Scientist: The target is a glyoxalase-like domain protein from Planctomycetota.

Target sequence: MAWQFVGERDITTPRLNLLVIRSEFPVQTVGFYELLGLNFQEEKHGKGPVHWAAEVDSLVIEVYPAQSFEEVDGTTRIGFEVDDVKSVLALLKDQCDVVSNRKQTQWGLRAVVKDPDGRSVELVHEPES

Starting minibinder: QREIERLIRRRAADLEALADAGDVEAFLRRKAEYWKSFRSRDDKRRFGRRSEDAELQVWRLLR

Modelled complex:
Amino acid sequence: MAWQFVGERDITTPRLNLLVIRSEFPVQTVGFYELLGLNFQEEKHGKGPVHWAAEVDSLVIEVYPAQSFEEVDGTTRIGFEVDDVKSVLALLKDQCDVVSNRKQTQWGLRAVVKDPDGRSVELVHEPES
Amino acid sequence: QREIERLIRRRAADLEALADAGDVEAFLRRKAEYWKSFRSRDDKRRFGRRSEDAELQVWRLLR
């Protein structure tokens, strides 16, 4: 698909601007991501369901209720770069399953946890040079 | 099976009472125990939604 130049911005490399996840436990899920530092607002658009939206830089992350577990997009992995993986894990400690505790990798210190729906959330801190 | 359901129902009612009382600190401590009590995906699917109303009530208090 071809892109046209629009104004002064380079549109040949799109920016991810919206991520919608569906949750069987939307309020618990909102709370989980708020512990990571996100700030959600409760929203409703027209006749759609009540949902929650947070803005992270230029990305909007939305949590929508799922009607059943089958509607949950639980195989999607979401990654966050955080300032301190240890501090974030401490905040999450009793509220999630830790799949992979802190490990040094070629991309920095990394951990993987599960959100309330069982979705994998990767936390990465790249050390400063 | 019936024992597990009764226990989970009791714990959910405790969370509702704490949310109604506005006792946020106690609610958050009890919530962690409640969520950790689900040992299987089936238990979470069957019972995890019970706390959502109380969670929302507390979430709105913190705004």

Colleague: Nothing here is measured in a lab; every structure and every effect is a computed prediction.

Scientist: The first mutant has Arg45→Ala and Gly48→Phe, both in the binder's third helix. Arg45 lies against target Phe69, and Gly48 makes a backbone hydrogen bond to target Gln28. What happens?

Colleague: It ranks worse, and the model cannot place it reliably. The lost arginine contact or the bulky ring could be responsible. The starting design remains the baseline.

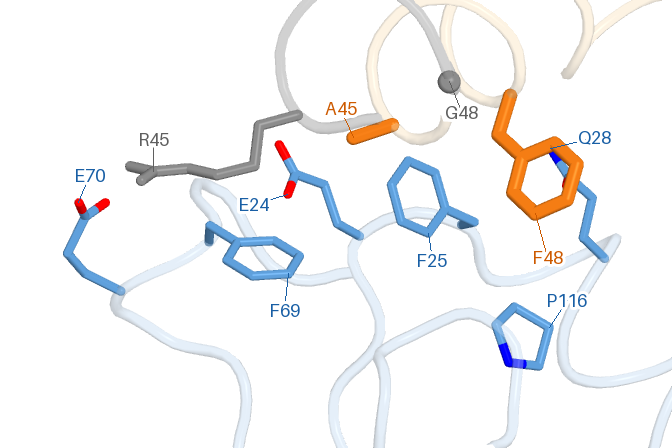
Gly48→Phe and Arg45→Ala overlaid on the earlier pose near target Phe25, Gln28 and Phe69, with old side chains gray, new ones orange and target residues blue. Each close-up shows one of several predicted models, with close polar atoms joined by dashes; the description keeps to bonds found in a majority of the models.

Scientist: What about Arg49→Lys with Leu56→Val? Arg49 touches target Phe25, forms a salt bridge with Glu24 and bonds to Ala66's backbone. Leu56 rests on target Val27.

Colleague: Binding is predicted to diminish, and no dependable pose emerges. Both side chains get shorter, so either may fall short of its partners.

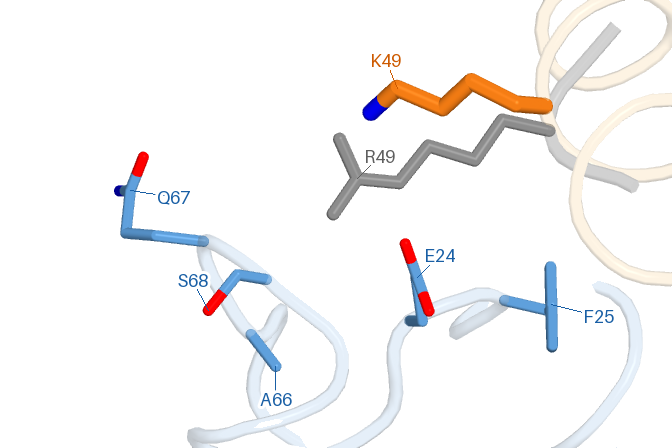
Arg49→Lys overlaid on the earlier pose beside target Glu24, Phe25 and Ala66.

Scientist: Next come Trp35→Phe and Gly48→Leu. Trp35, in the second helix, covers target Phe25, Gln28 and Pro116, while Gly48 offers just its backbone bond.

Colleague: This mutant ranks far better and becomes the baseline. Leu48 takes over tryptophan's patch and keeps the backbone bond, while Phe35 meets target Gln95 and Cys96. Binder Arg41 and Arg45 gain salt bridges to target Asp97 and Glu24, and Lys31 bonds to Gln28, though binder Arg49 and Glu52 lose some contacts. The smaller ring may make room for leucine, but neither substitution is tested alone.

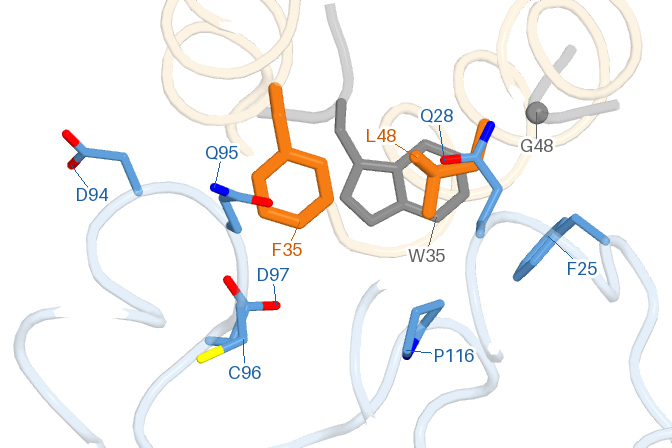
Trp35→Phe and Gly48→Leu with target Phe25, Gln28, Gln95, Cys96 and Pro116.

Scientist: Binder Arg41 now pairs with target Asp97 and bonds to the backbone of Asp115 and Pro116. How does Arg41→Lys fare?

Colleague: It scores below the baseline. Lysine only grazes Asp97. The charge is unchanged, so arginine's reach and its broad, hydrogen-bonding guanidinium group probably matter.

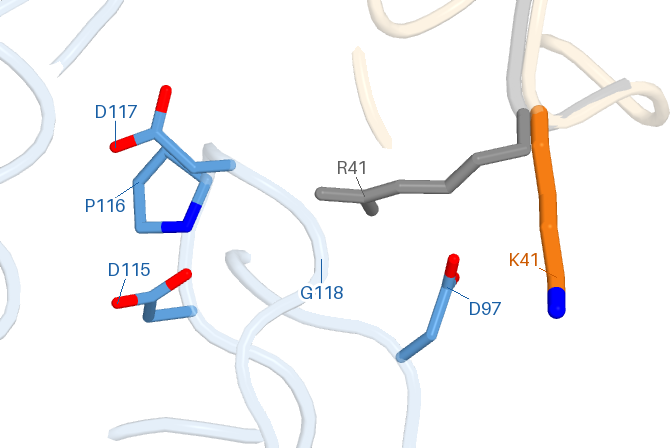
Arg41→Lys beside target Asp97, Asp115 and Pro116.

Scientist: And Ser51→Asn, where the serine hydrogen-bonds to target Gln28?

Colleague: The calculation strongly disfavors it. Asparagine hardly reaches Gln28, and binder Lys31 loses its bond there, although Glu52 regains one and Arg49 returns to target Phe25. The larger side chain may disturb the arrangement around Gln28.

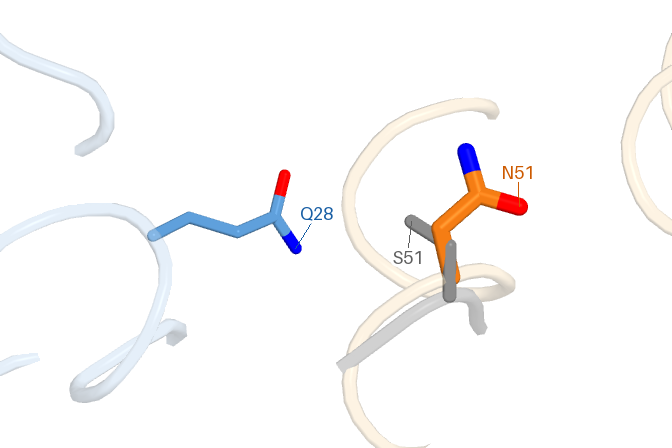
Ser51→Asn next to target Gln28.

Scientist: Take Phe35→Lys with Lys44→Asn. Phe35 sits against target Gln95 and Cys96, and Lys44, in the third helix, pairs with target Asp97.

Colleague: By the model, it is far less likely to bind, and its placement is uncertain. An aromatic contact and a charge pair go together, so either loss could explain it.

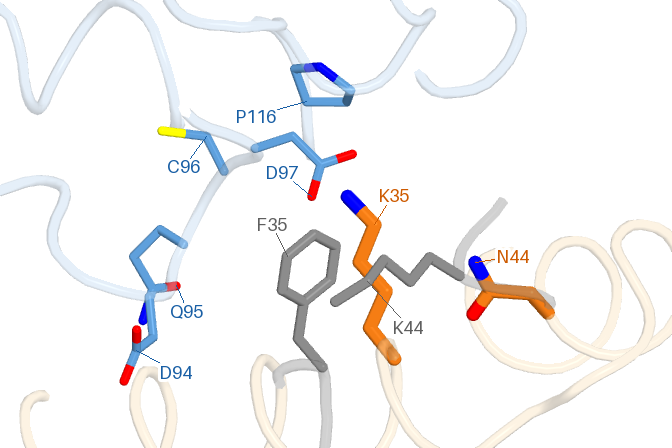
Phe35→Lys and Lys44→Asn near target Gln95, Cys96 and Asp97.

Scientist: What of Arg49→Phe and Glu52→Lys? Arg49 pairs with target Glu24. Glu52 lies along target Phe25, Pro26 and Val27, bonding to the backbone of Val27 and Gln28.

Colleague: That ranks far worse. Phe49 touches Phe25, Lys52 bonds only to Glu24's backbone, and binder Lys31, Leu48 and Ser51 all lose contacts with Gln28. Glutamate likely accepts hydrogen bonds from backbone NH groups at the start of a target helix, which lysine's amine cannot do. The lost salt bridge may contribute too.

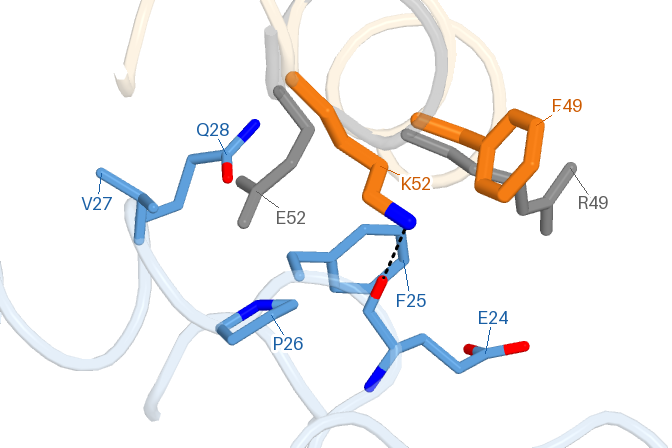
Glu52→Lys and Arg49→Phe along target Glu24 through Gln28.

Scientist: Then Glu55→Ala and Gln57→Ile, in the third helix? Glu55 touches target Val27 and Gln28; Gln57 has no lasting contact.

Colleague: The pair is predicted to boost binding and joins the baseline. Ala55 still touches Gln28, and Ile57 stays clear of the target. Binder Lys31 settles against Gln28, and Glu52 gains a bond to it as Ser51 loses one. Trimming the glutamate may relieve crowding, though the isoleucine could share the credit.

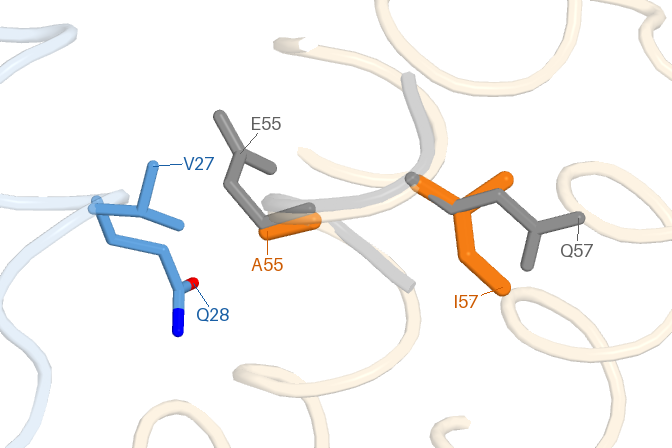
Glu55→Ala and Gln57→Ile with target Val27 and Gln28.

Scientist: How about Glu33→Arg with Arg63→Lys? Glu33, in the second helix, makes no steady contact. The terminal Arg63 pairs with target Glu34 and bonds to Phe40's backbone.

Colleague: It scores far below the baseline, with no trustworthy pose. Lysine keeps the charge and position 33 is off the interface, so the contacts don't explain so large a drop.

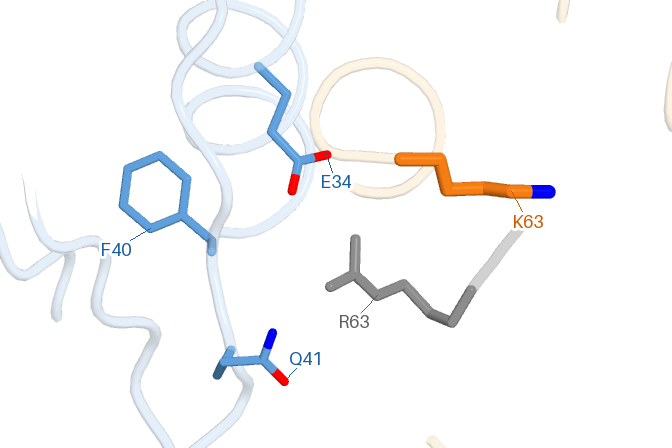
Arg63→Lys overlaid on the earlier pose near target Glu34 and Phe40.

Scientist: Consider Leu48→Gly with Ile57→Leu. Leu48 covers target Phe25, Gln28 and Pro116, and Ile57 has no regular partner.

Colleague: The calculation disfavors it. Glycine keeps the backbone bond to Gln28 but leaves the patch uncovered, and Leu57 stays away from the target. Lost nonpolar packing is the likelier cause, although it isn't isolated.

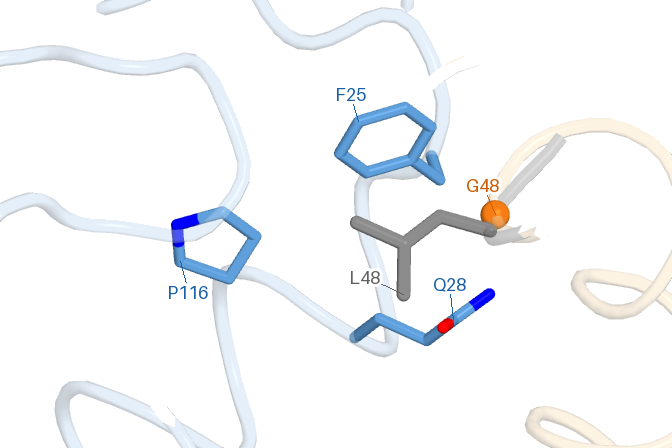
Leu48→Gly facing target Phe25, Gln28 and Pro116.

Scientist: Binder Phe38, in the loop between the second and third helices, has no steady target contact. What does Phe38→Leu do?

Colleague: It ranks far worse and cannot be placed with confidence. Target contacts offer no explanation; perhaps the ring supports the binder's own fold.

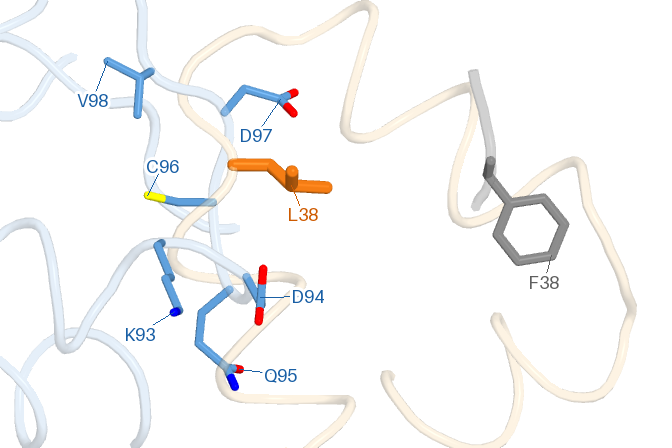
Phe38→Leu overlaid on the earlier pose near target Asp94, Gln95 and Asp97.

Scientist: And Lys31→Trp with Leu48→Pro? Lys31, in the second helix, leans on target Gln28 and bonds to it. Leu48 covers the Phe25, Gln28 and Pro116 patch.

Colleague: Predicted binding diminishes sharply, with no settled pose. Proline could distort the third helix, and tryptophan could crowd Gln28.

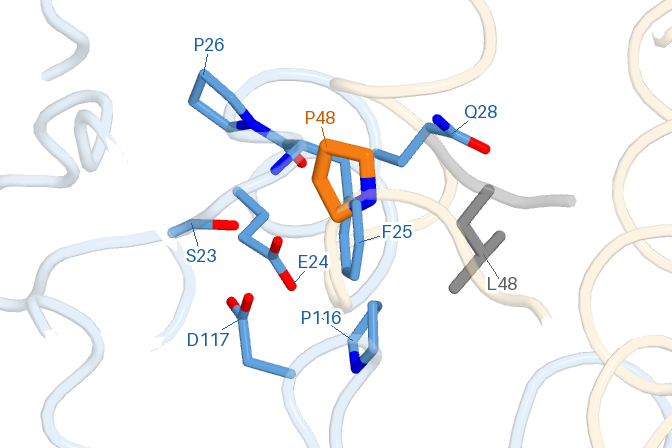
Leu48→Pro overlaid on the earlier pose by target Phe25, Gln28 and Pro116.

Scientist: What about Lys31→Pro and Lys36→Leu? Lys31 holds target Gln28, and Lys36 forms a salt bridge with target Asp94.

Colleague: That mutant is much less likely to bind, by the model, and its position is unresolved. Proline may break the second helix, and leucine cannot pair with an acid.

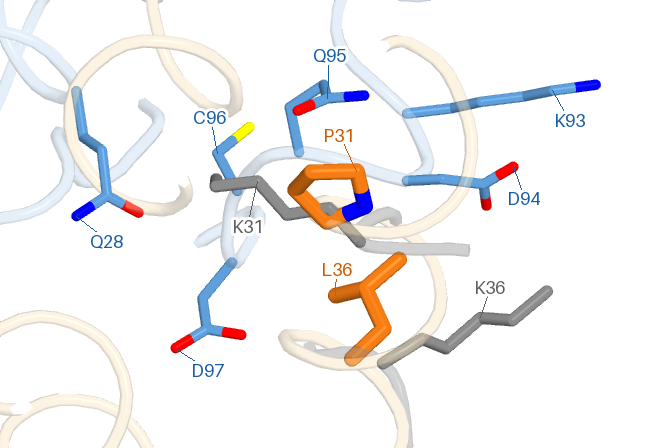
Lys36→Leu and Lys31→Pro overlaid on the earlier pose near target Gln28 and Asp94.

Scientist: Now Glu52→Asp alone. The glutamate lies along target Phe25, Pro26 and Val27, and bonds to Gln28 and the backbone of Val27 and Gln28.

Colleague: It scores far below the baseline. Aspartate keeps the hydrogen bonds and loses the Pro26 contact, while binder Ser51 regains its bond to Gln28. That hardly accounts for the drop. The shorter side chain may strain the fit, and aspartate is also a poorer helix former.

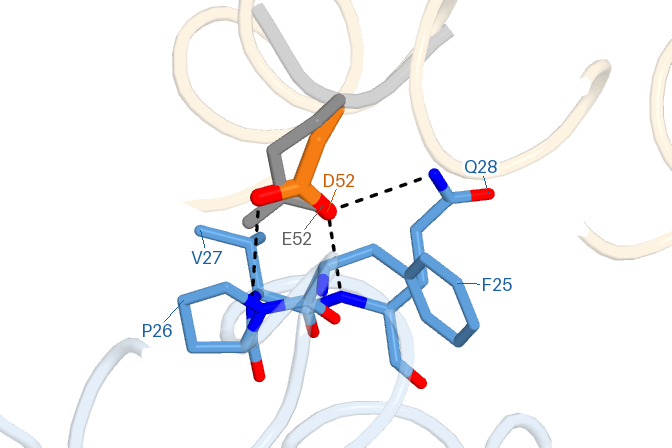
Glu52→Asp beside target Phe25, Pro26, Val27 and Gln28.

Scientist: How does Leu28→Lys do? This binder leucine, in the second helix, makes no consistent target contact.

Colleague: It ranks better and is carried into the baseline. Lysine makes no steady contact either, so the contacts don't explain the gain. Extra positive charge might suit the acidic target surface, but that is a guess.

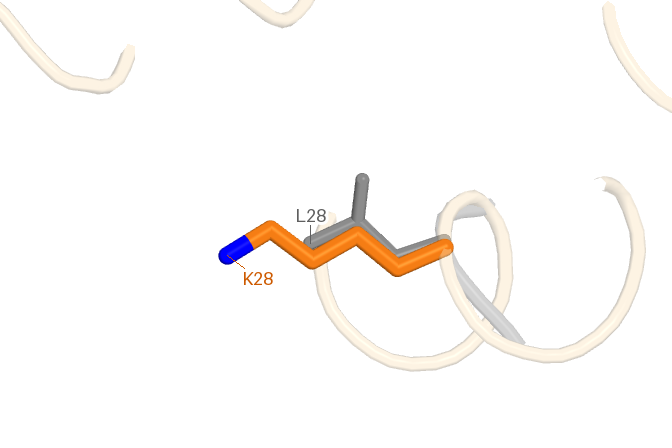
Leu28→Lys, with no target residue close enough to draw.

Scientist: And Glu16→Gln with Arg63→Lys? Glu16, in the first helix, is off the interface; Arg63 holds target Glu34 and Phe40's backbone.

Colleague: It ranks about level, so the baseline stays. Gln16 remains out of contact. Lys63 keeps both interactions and adds a hydrogen bond to target Asn39, suggesting either basic residue can serve here.

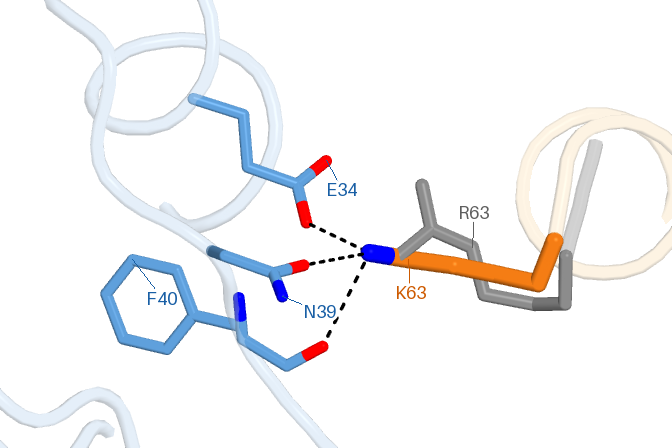
Arg63→Lys with target Glu34, Asn39 and Phe40.

Scientist: What if Glu33→Arg and Arg63→Lys are repeated on this baseline? Again, Glu33 has no partner, and Arg63 holds target Glu34 and Phe40.

Colleague: Predicted binding is essentially unchanged, and neither is kept. Arg33 stays clear, while Lys63 engages Glu34, Asn39 and Phe40. Only Leu28→Lys separates this from the earlier mutant, so that steep drop may reflect the background or a fragile prediction.

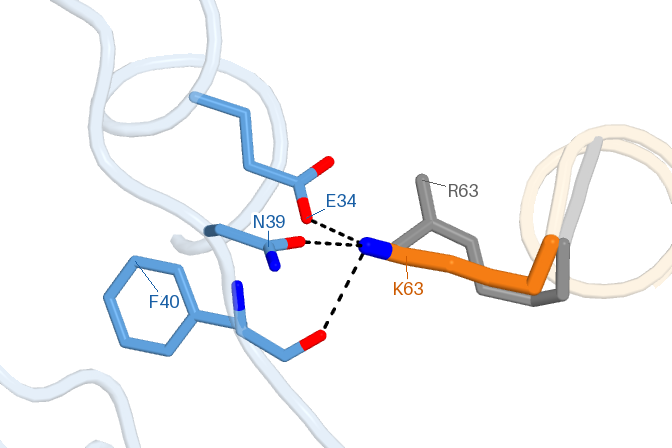
Arg63→Lys, from the mutant with Glu33→Arg, near target Glu34, Asn39 and Phe40.

Scientist: What about Leu48→Phe with Glu52→Lys? Leu48 covers target Phe25, Gln28 and Pro116, and Glu52 grips the stretch from Phe25 to Gln28.

Colleague: It is heavily disfavored by the calculation, and no credible pose appears. Lysine again removes the hydrogen-bond acceptor, and phenylalanine may be too bulky, but their effects can't be separated.

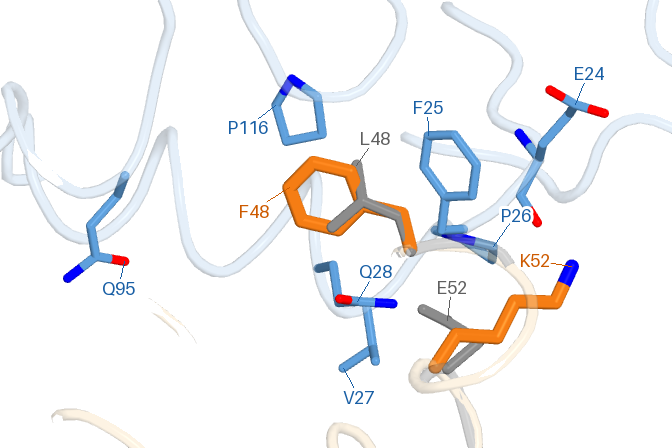
Glu52→Lys and Leu48→Phe overlaid on the earlier pose near target Phe25, Val27, Gln28 and Pro116.

Scientist: Which design comes out best overall?

Colleague: The one carrying Leu28→Lys, Trp35→Phe, Gly48→Leu, Glu55→Ala and Gln57→Ile. It ranks far better than the start, with a confidently predicted interface.

Final sequence: QREIERLIRRRAADLEALADAGDVEAFKRRKAEYFKSFRSRDDKRRFLRRSEDAALIVWRLLR

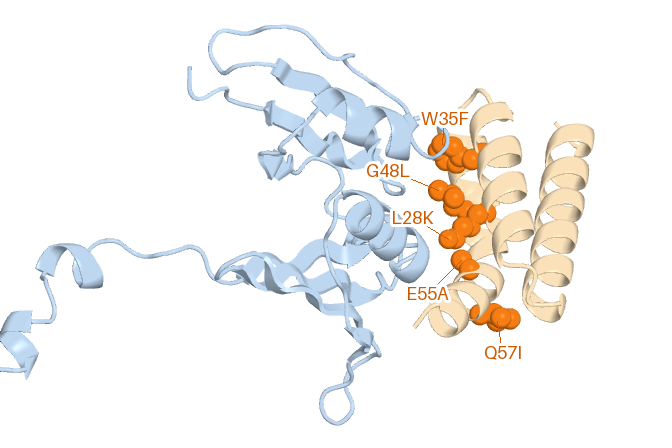
The final complex, with the target pale blue, the binder pale orange and side chains that differ from the start as orange spheres.

Scientist: So what does this target want from a binder?

Colleague: The predictions favor a close fit around target Phe25 through Gln28. That means leucine at binder position 48, reaching Pro116, together with phenylalanine at 35 against target Gln95 and Cys96. They favor a full-length glutamate at 52 for the target backbone, small residues at 51 and probably 55, and Lys31 beside Gln28.

Around that center, basic side chains meet the target's acids: Lys36 with Asp94, Arg41 and Lys44 with Asp97, Arg45 with Glu24, Arg60 with Glu42, and arginine or lysine at 63 with Glu34. Binder Leu56 rests on target Val27, and Trp59 spans target Val27, Val30, Phe40 and Trp52 while bonding to Glu34, though Trp59 and Arg60 are never varied. Away from the interface, the predictions favor Lys28 and Phe38 in the binder.

They argue against lysine at 41, asparagine at 51, aspartate at 52 and leucine at 38. Lysine at 52, glycine or phenylalanine at 48 and prolines within the helices also look best avoided, though that evidence comes only from paired substitutions.